# Fitting a minibinder to a fasciclin domain

How can a helical binder grip a surface that mixes greasy side chains, exposed backbone and charged groups? Covering hydrocarbon is favorable, but polar atoms stripped of water need new partners. This site on a fasciclin domain-containing protein from Daejeonella sp. poses that problem for a 68-residue minibinder.

Target sequence: MRKMLLATSMVCFSLLMSCQTNTKKTDETTIIEKTDSTIHSNMNDVMPKGNVVQVAIDSKDHTTLVTALKAADLVDALSKDGPFTVFAPTNEAFNKLPTGTLDNLLKPANKGDLANILKYHVSLGLLKANDFIDGQIIGQINGNDVKMSVKNGKVMINGATVLTSINASNGVVHVIDGVLLPPPSK

Starting binder: SLREFLYRNFKNFKNPDEIRSHEDSFADILEAIIRQDAGKDDGKNKKTYRQYMKEIKKEIKKVLKELR

All structures and outcomes here are computed predictions, untested by experiment. Each variant is built on and compared with the incumbent, the best design so far. Mutations always refer to the binder.

## The helix faces and their connecting loop

Problem: What do p.Asp24Glu and p.Phe26Leu do to binding?

Solution: They strengthen predicted binding, and both pass into the new incumbent. Binder Phe26 rests against target Pro83 and Leu124, while leucine keeps only Leu124. Position 24 has no lasting contact either way. Binder Asn12 leaves target Ile138 and gains a hydrogen bond to the Leu124 backbone. The smaller leucine may let the binder settle better, though neither mutation is tested alone.

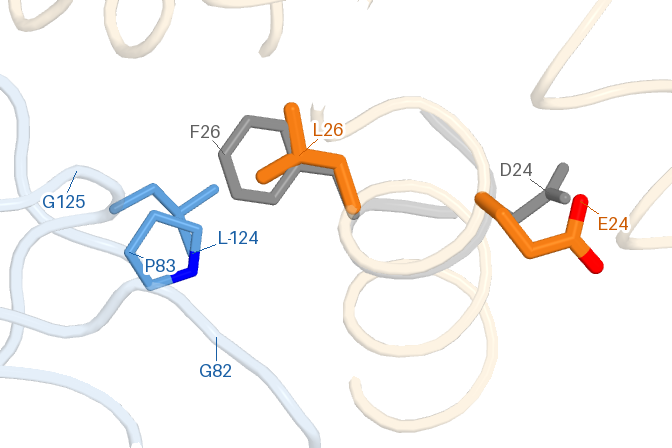
Mutations p.Phe26Leu and p.Asp24Glu, with old side chains gray, new ones orange, and target Gly82, Pro83, Leu124 and Gly125 blue. Only one of the repeated predictions is pictured each time, with dashes for its possible hydrogen bonds; the description keeps to bonds found in a majority of the models.

Problem: How do p.Phe13Ser and p.Gln36Leu affect affinity?

Solution: They sharply reduce predicted affinity. Binder Phe13 covers target Leu124 and Gly125, and Gln36 hydrogen-bonds to target Lys119 and the Ala72 and Asp73 backbone. The variant cannot be placed reliably, plausibly because serine offers little greasy surface and leucine's side chain cannot hydrogen-bond.

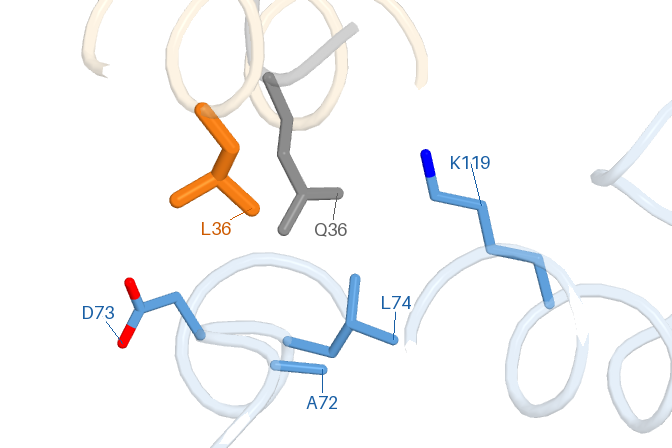
Mutation p.Gln36Leu with target Ala72, Asp73, Leu74 and Lys119.

Problem: Do p.Phe5Tyr and p.His22Arg make a weaker or stronger binder?

Solution: A far weaker one is predicted, with no dependable bound arrangement. In the incumbent, Phe5 touches target Ile141 and Gly143, and His22 lies against target Pro83. An added hydroxyl or a long cation might suit these contacts poorly.

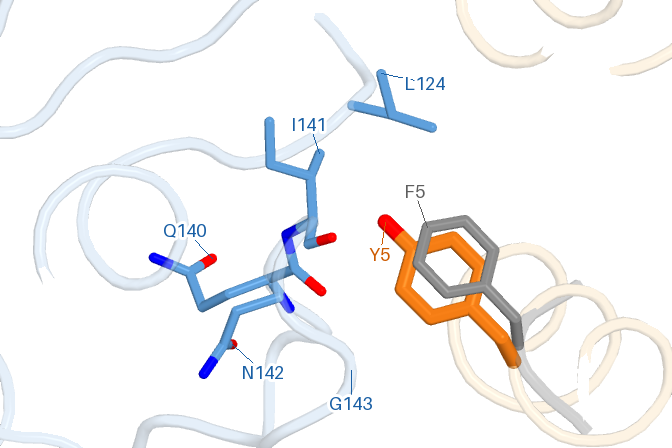
Mutation p.Phe5Tyr overlaid on the incumbent's pose, with target Leu124, Ile141 and Gly143.

Problem: What happens to binding with p.Lys11Glu and p.Ser25His?

Solution: Modelled binding weakens greatly. Binder Lys11 pairs with target Asp145 and touches Ile137 and Ile138; glutamate loses all this and may repel the aspartate. His25 retains serine's hydrogen bond to the target Gly82 backbone and adds contact with Asp81, but the salt bridge from binder Asp28 to target Lys80 disappears. Either mutation could be responsible.

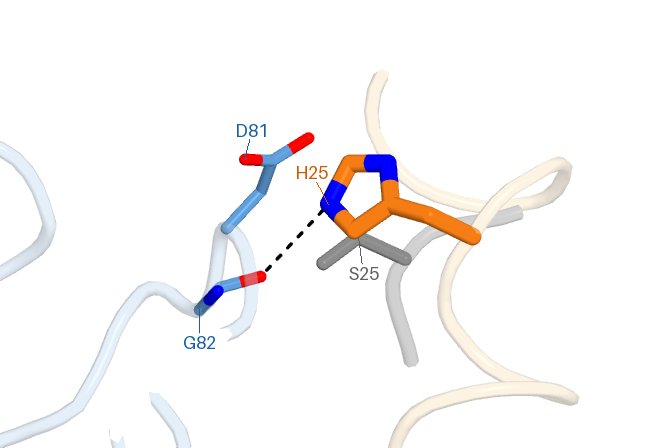
Mutation p.Ser25His with target Asp81 and Gly82.

Problem: What do p.Ser25Gln and p.Ile29Asp do to affinity?

Solution: Computed affinity drops steeply, and the binder's placement becomes uncertain. Binder Ile29 nestles among target Lys80, Gly82, Phe84 and Leu124, where burying aspartate's charge is probably costly. Glutamine may also be too long to reproduce serine's bond to the Gly82 backbone.

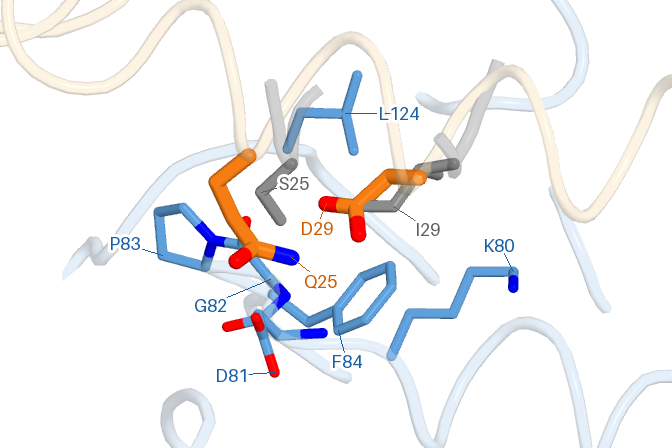
Mutations p.Ile29Asp and p.Ser25Gln overlaid on the incumbent's pose, with target Lys80, Gly82, Phe84 and Leu124.

Problem: Is the binder stronger or weaker with p.Asn9Lys and p.Phe13Ala?

Solution: Much weaker, by prediction, and no trustworthy complex emerges. Binder Asn9 and Phe13 both touch target Leu124. Lysine brings charge toward that hydrocarbon while alanine removes a covering ring, and either could spoil the fit.

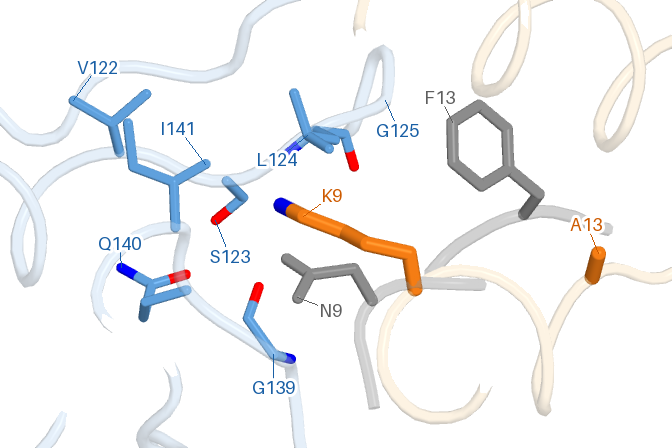
Mutations p.Asn9Lys and p.Phe13Ala overlaid on the incumbent's pose, with target Leu124, Gly125 and Gln140.

## The flanks of the interface

Problem: What do p.Arg8Ile and p.Asp37Glu do to binding?

Solution: They strengthen predicted binding, and both join the incumbent. Binder Arg8 forms a salt bridge with target Asp145 and a hydrogen bond to the Gly143 backbone. Isoleucine surrenders both but still lies against Gly139 and Gly143. Glu37 preserves aspartate's salt bridge to target Lys119. Elsewhere, binder Phe5, Ala32 and Gln36 gain packing against target Leu124, Ala77 and Asp73, respectively. Compact hydrocarbon may suit the glycine surface, or the longer acid may ease the fit.

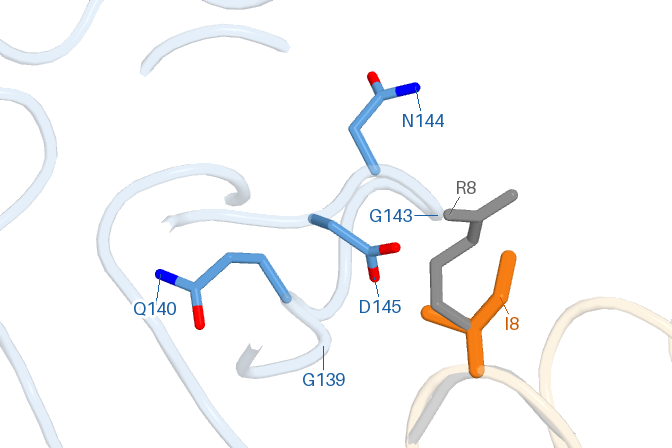
Mutation p.Arg8Ile, the old binder overlaid on the new pose, with target Gly139, Gly143 and Asp145.

Problem: How does affinity respond to p.Phe5Tyr and p.Ser21Tyr?

Solution: It falls a long way in the prediction. Binder Phe5 touches target Leu124 and Ile141; tyrosine trades Leu124 for Asn142 and hydrogen-bonds to the Ile141 backbone. Binder Gln36 also loses target Leu74. Position 21 has no steady partner either way, so suspicion falls on Tyr5, whose new bond may not repay the altered packing.

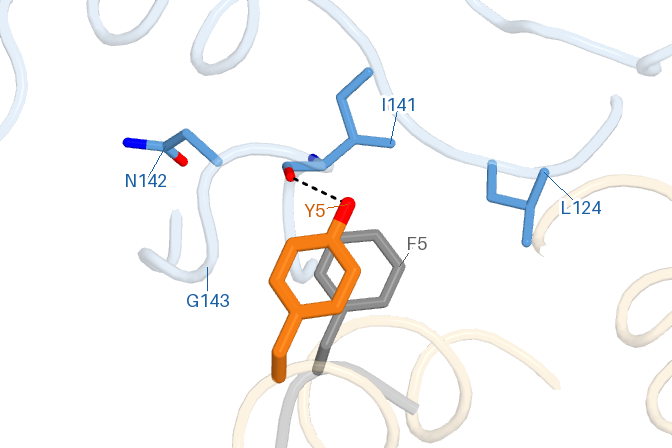
Mutation p.Phe5Tyr with target Leu124, Ile141, Asn142 and Gly143.

Problem: Do p.Ser21Tyr and p.Arg68Gln make a weaker or stronger binder?

Solution: Neither: predicted binding is about equivalent, and the incumbent stays. Neither position engages the target steadily, before or after. Binder Lys11 gains target Ile138, while Phe5 loses target Leu124. Tolerance of Tyr21 further implicates Tyr5 in the previous variant, although losing Leu124 alone cannot explain that result.

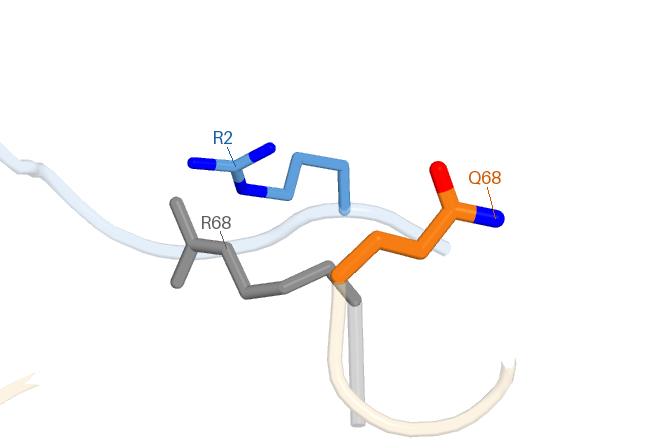
Mutation p.Arg68Gln, the old binder overlaid on the new pose, with target Arg2.

Problem: What happens to binding with p.Ser21Tyr and p.Gln36His?

Solution: Computed binding weakens greatly. Binder Gln36 hydrogen-bonds to target Lys119 and the Ala72 backbone while touching Asp73 and Leu74. Histidine keeps only the Ala72 bond. Since Tyr21 appears tolerated, the likely cause is a rigid ring that cannot match the flexible amide's geometry.

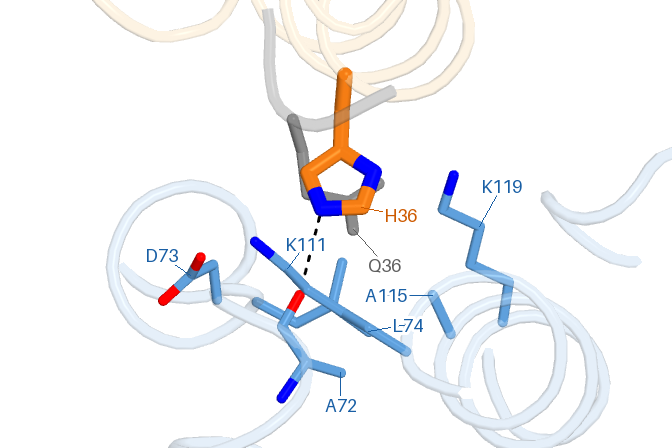
Mutation p.Gln36His with target Ala72, Asp73, Leu74 and Lys119.

Problem: What do p.Lys11Thr and p.Gln36Ile do to affinity?

Solution: They reduce predicted affinity, and the binder shifts position. Threonine loses lysine's salt bridge to target Asp145. Isoleucine lacks glutamine's hydrogen bonds and only grazes target Ala72, Asp73, Leu74 and Ala77. Both lost polar links may contribute.

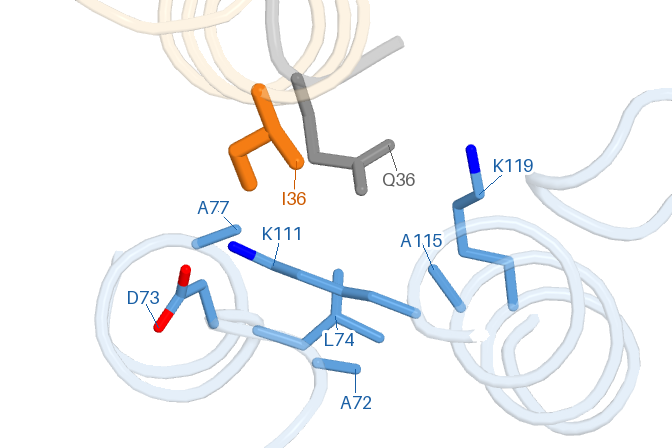
Mutation p.Gln36Ile with target Ala72, Asp73, Leu74 and Ala77.

Problem: Is the binder stronger or weaker with p.Asn12Phe and p.Gln36Met?

Solution: Far weaker, as modelled, with no convincing placement. Binder Asn12 bridges the backbones of target Leu124 and Gly139 and touches Leu127, while Gln36 links target Ala72 and Lys119. Replacing both amides with nonpolar groups probably leaves polar target atoms unsatisfied.

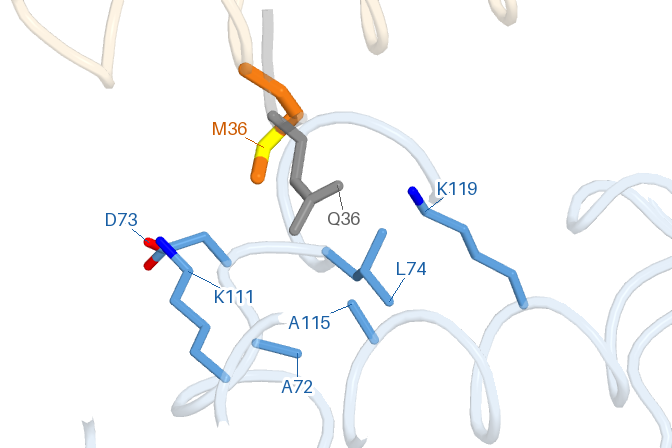
Mutation p.Gln36Met overlaid on the incumbent's pose, with target Ala72, Asp73 and Lys119.

## The outer loop and the contact face

Problem: What do p.Lys46Leu and p.Lys47Arg do to binding?

Solution: Nothing notable; predicted binding holds steady, and neither is kept. These binder loop positions have no persistent target contact in either form. Binder Phe5 again loses target Leu124 without evident cost.

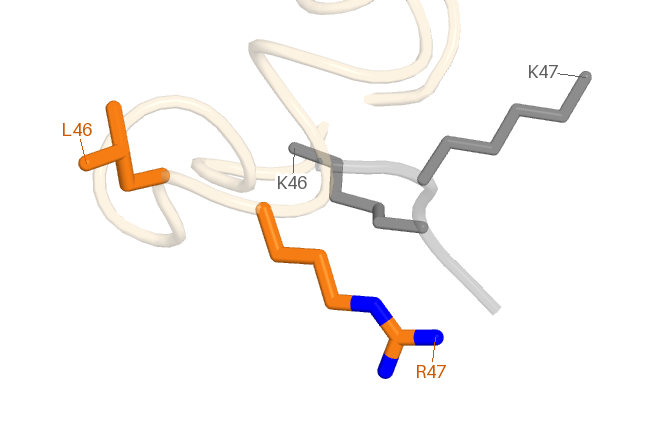
Mutations p.Lys46Leu and p.Lys47Arg, the old binder overlaid on the new pose, with no target residue near enough to draw.

Problem: How do p.Asn12Ser and p.Asp28Gln affect affinity?

Solution: They greatly lower expected affinity, leaving the bound arrangement unclear. Serine may be too short to span the target Leu124 and Gly139 backbones as asparagine does. Neutral glutamine also cannot reproduce binder Asp28's salt bridge with target Lys80.

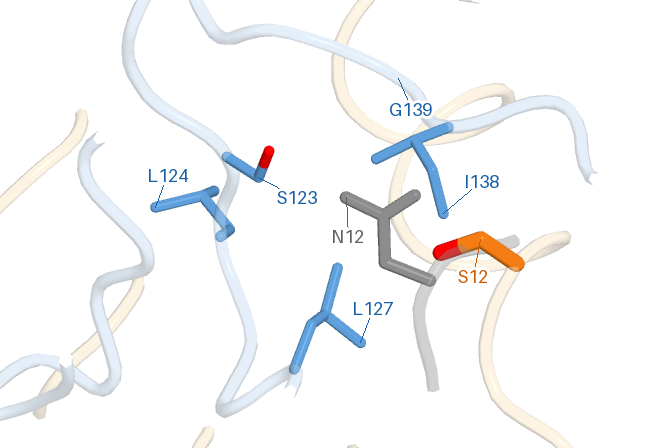
Mutation p.Asn12Ser overlaid on the incumbent's pose, with target Leu124, Leu127 and Gly139.

Problem: Do p.Ile8Val and p.Ser25Asp make a weaker or stronger binder?

Solution: A much weaker one is predicted, and it docks unreliably. Valine offers less hydrocarbon to target Gly139 and Gly143. Aspartate replaces the hydroxyl that bonds to the target Gly82 backbone with a charge that may be unwelcome there.

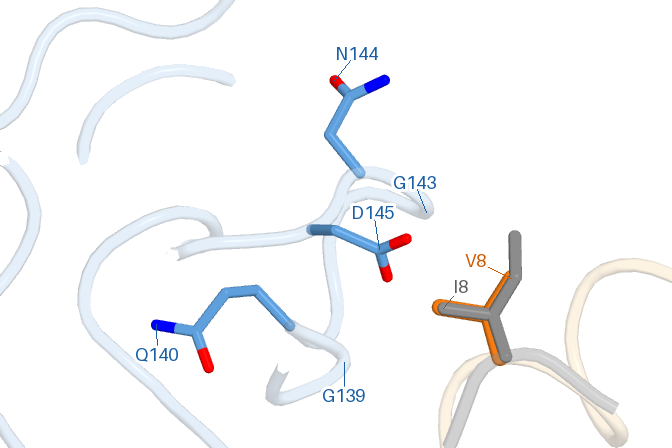
Mutation p.Ile8Val overlaid on the incumbent's pose, with target Gly139 and Gly143.

Problem: What happens to binding with p.Asn9Leu and p.Phe13Glu?

Solution: Modelled binding weakens severely, and the new contacts are uncertain. Binder Asn9 touches target Leu124 and hydrogen-bonds to the Gln140 backbone, a bond leucine's side chain cannot make. Glutamate would put charge where Phe13 covers target Leu124 and Gly125, probably a poor exchange.

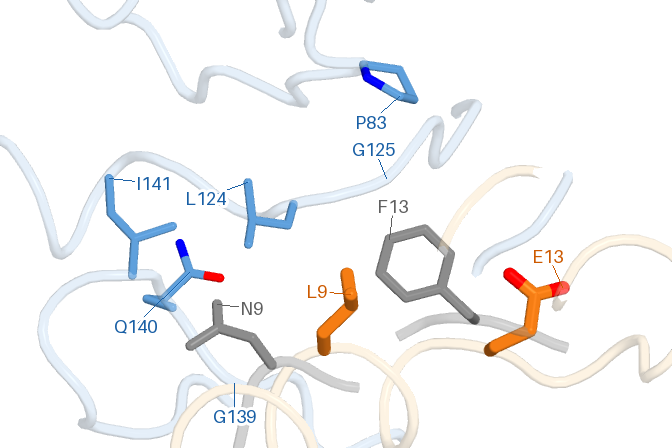
Mutations p.Asn9Leu and p.Phe13Glu with target Leu124, Gly125 and Gln140.

Problem: What do p.Glu4Arg and p.Ala32Gly do to affinity?

Solution: They sharply reduce computed affinity, with no well-defined complex. Binder Ala32 touches target Ala77; glycine removes its methyl group and may loosen the second helix. Binder Glu4 has no steady target partner, so contacts do not explain any part arginine plays.

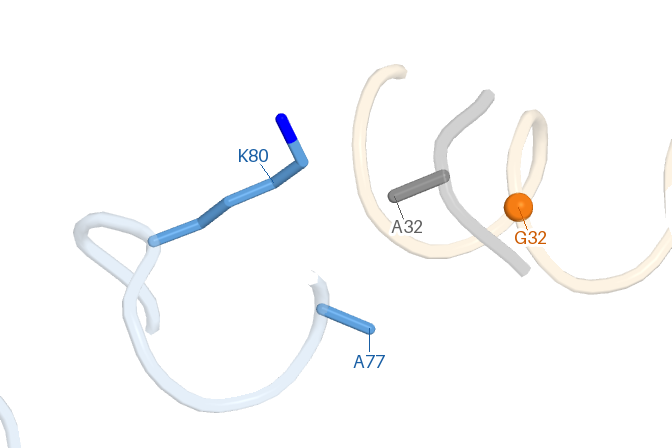
Mutation p.Ala32Gly with target Ala77 and Lys80.

Problem: Is the binder stronger or weaker with p.Phe13Asn and p.Glu37Trp?

Solution: Far weaker in the prediction, and its position is unresolved. Asparagine lacks the ring that covers target Leu124 and Gly125, while bulky tryptophan cannot form glutamate's salt bridge with target Lys119. Either loss could matter.

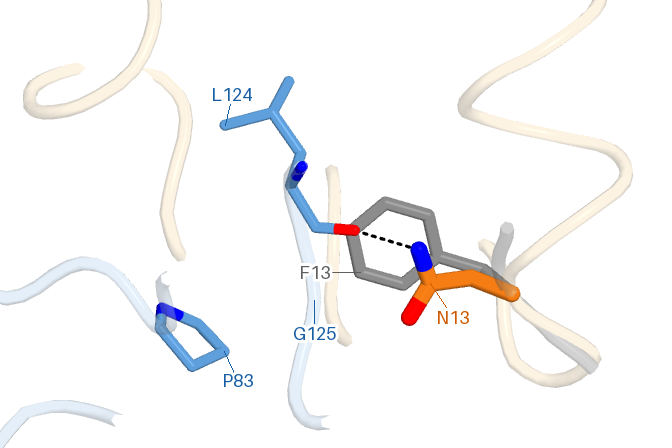
Mutation p.Phe13Asn with target Pro83, Leu124 and Gly125.

## The whole interface

The best design carries p.Arg8Ile, p.Asp24Glu, p.Phe26Leu and p.Asp37Glu. It is predicted to bind far better than the start, through a confidently modelled interface.

Final binder: SLREFLYINFKNFKNPDEIRSHEESLADILEAIIRQEAGKDDGKNKKTYRQYMKEIKKEIKKVLKELR

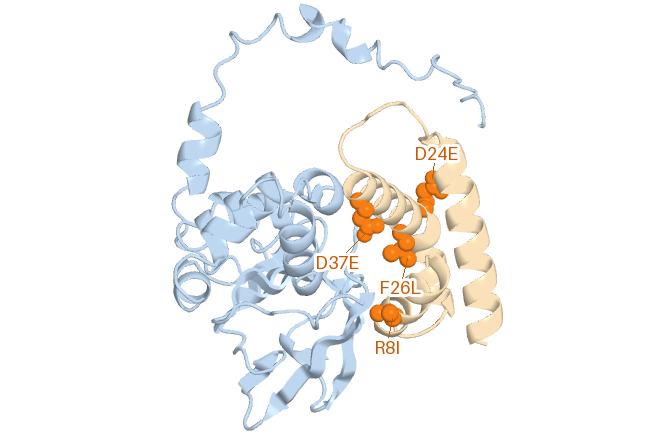
The final complex, with the target pale blue, the binder pale orange and side chains that differ from the start as orange spheres.

The predictions favor a hydrophobic center, with binder Phe5, Phe13, Leu26 and Ile29 around target Leu124. Nearby, binder Ile33 meets target Ile141, Ile8 covers target Gly139 and Gly143, and Ala32 meets target Ala77.

They also favor neutral polar side chains facing target backbone: binder Asn9 to Gln140, Asn12 to Leu124 and Gly139, Ser25 to Gly82, and Gln36 to Ala72, with a further bond to target Lys119. Complementary charges complete the surface, as binder Lys11, Asp28, Glu37 and Lys40 pair with target Asp145, Lys80, Lys119 and Asp73, respectively. Binder positions 21, 46, 47 and 68 appear tolerant.

Because mutations come in pairs, individual preferences remain inferences. The predictions argue most clearly against tyrosine at binder position 5 and histidine at 36. They also suggest avoiding small or polar replacements for Phe13, charge at 29, glycine at 32, larger residues at 25, nonpolar replacements for the interface amides, and loss of the charges at 11, 28 and 37.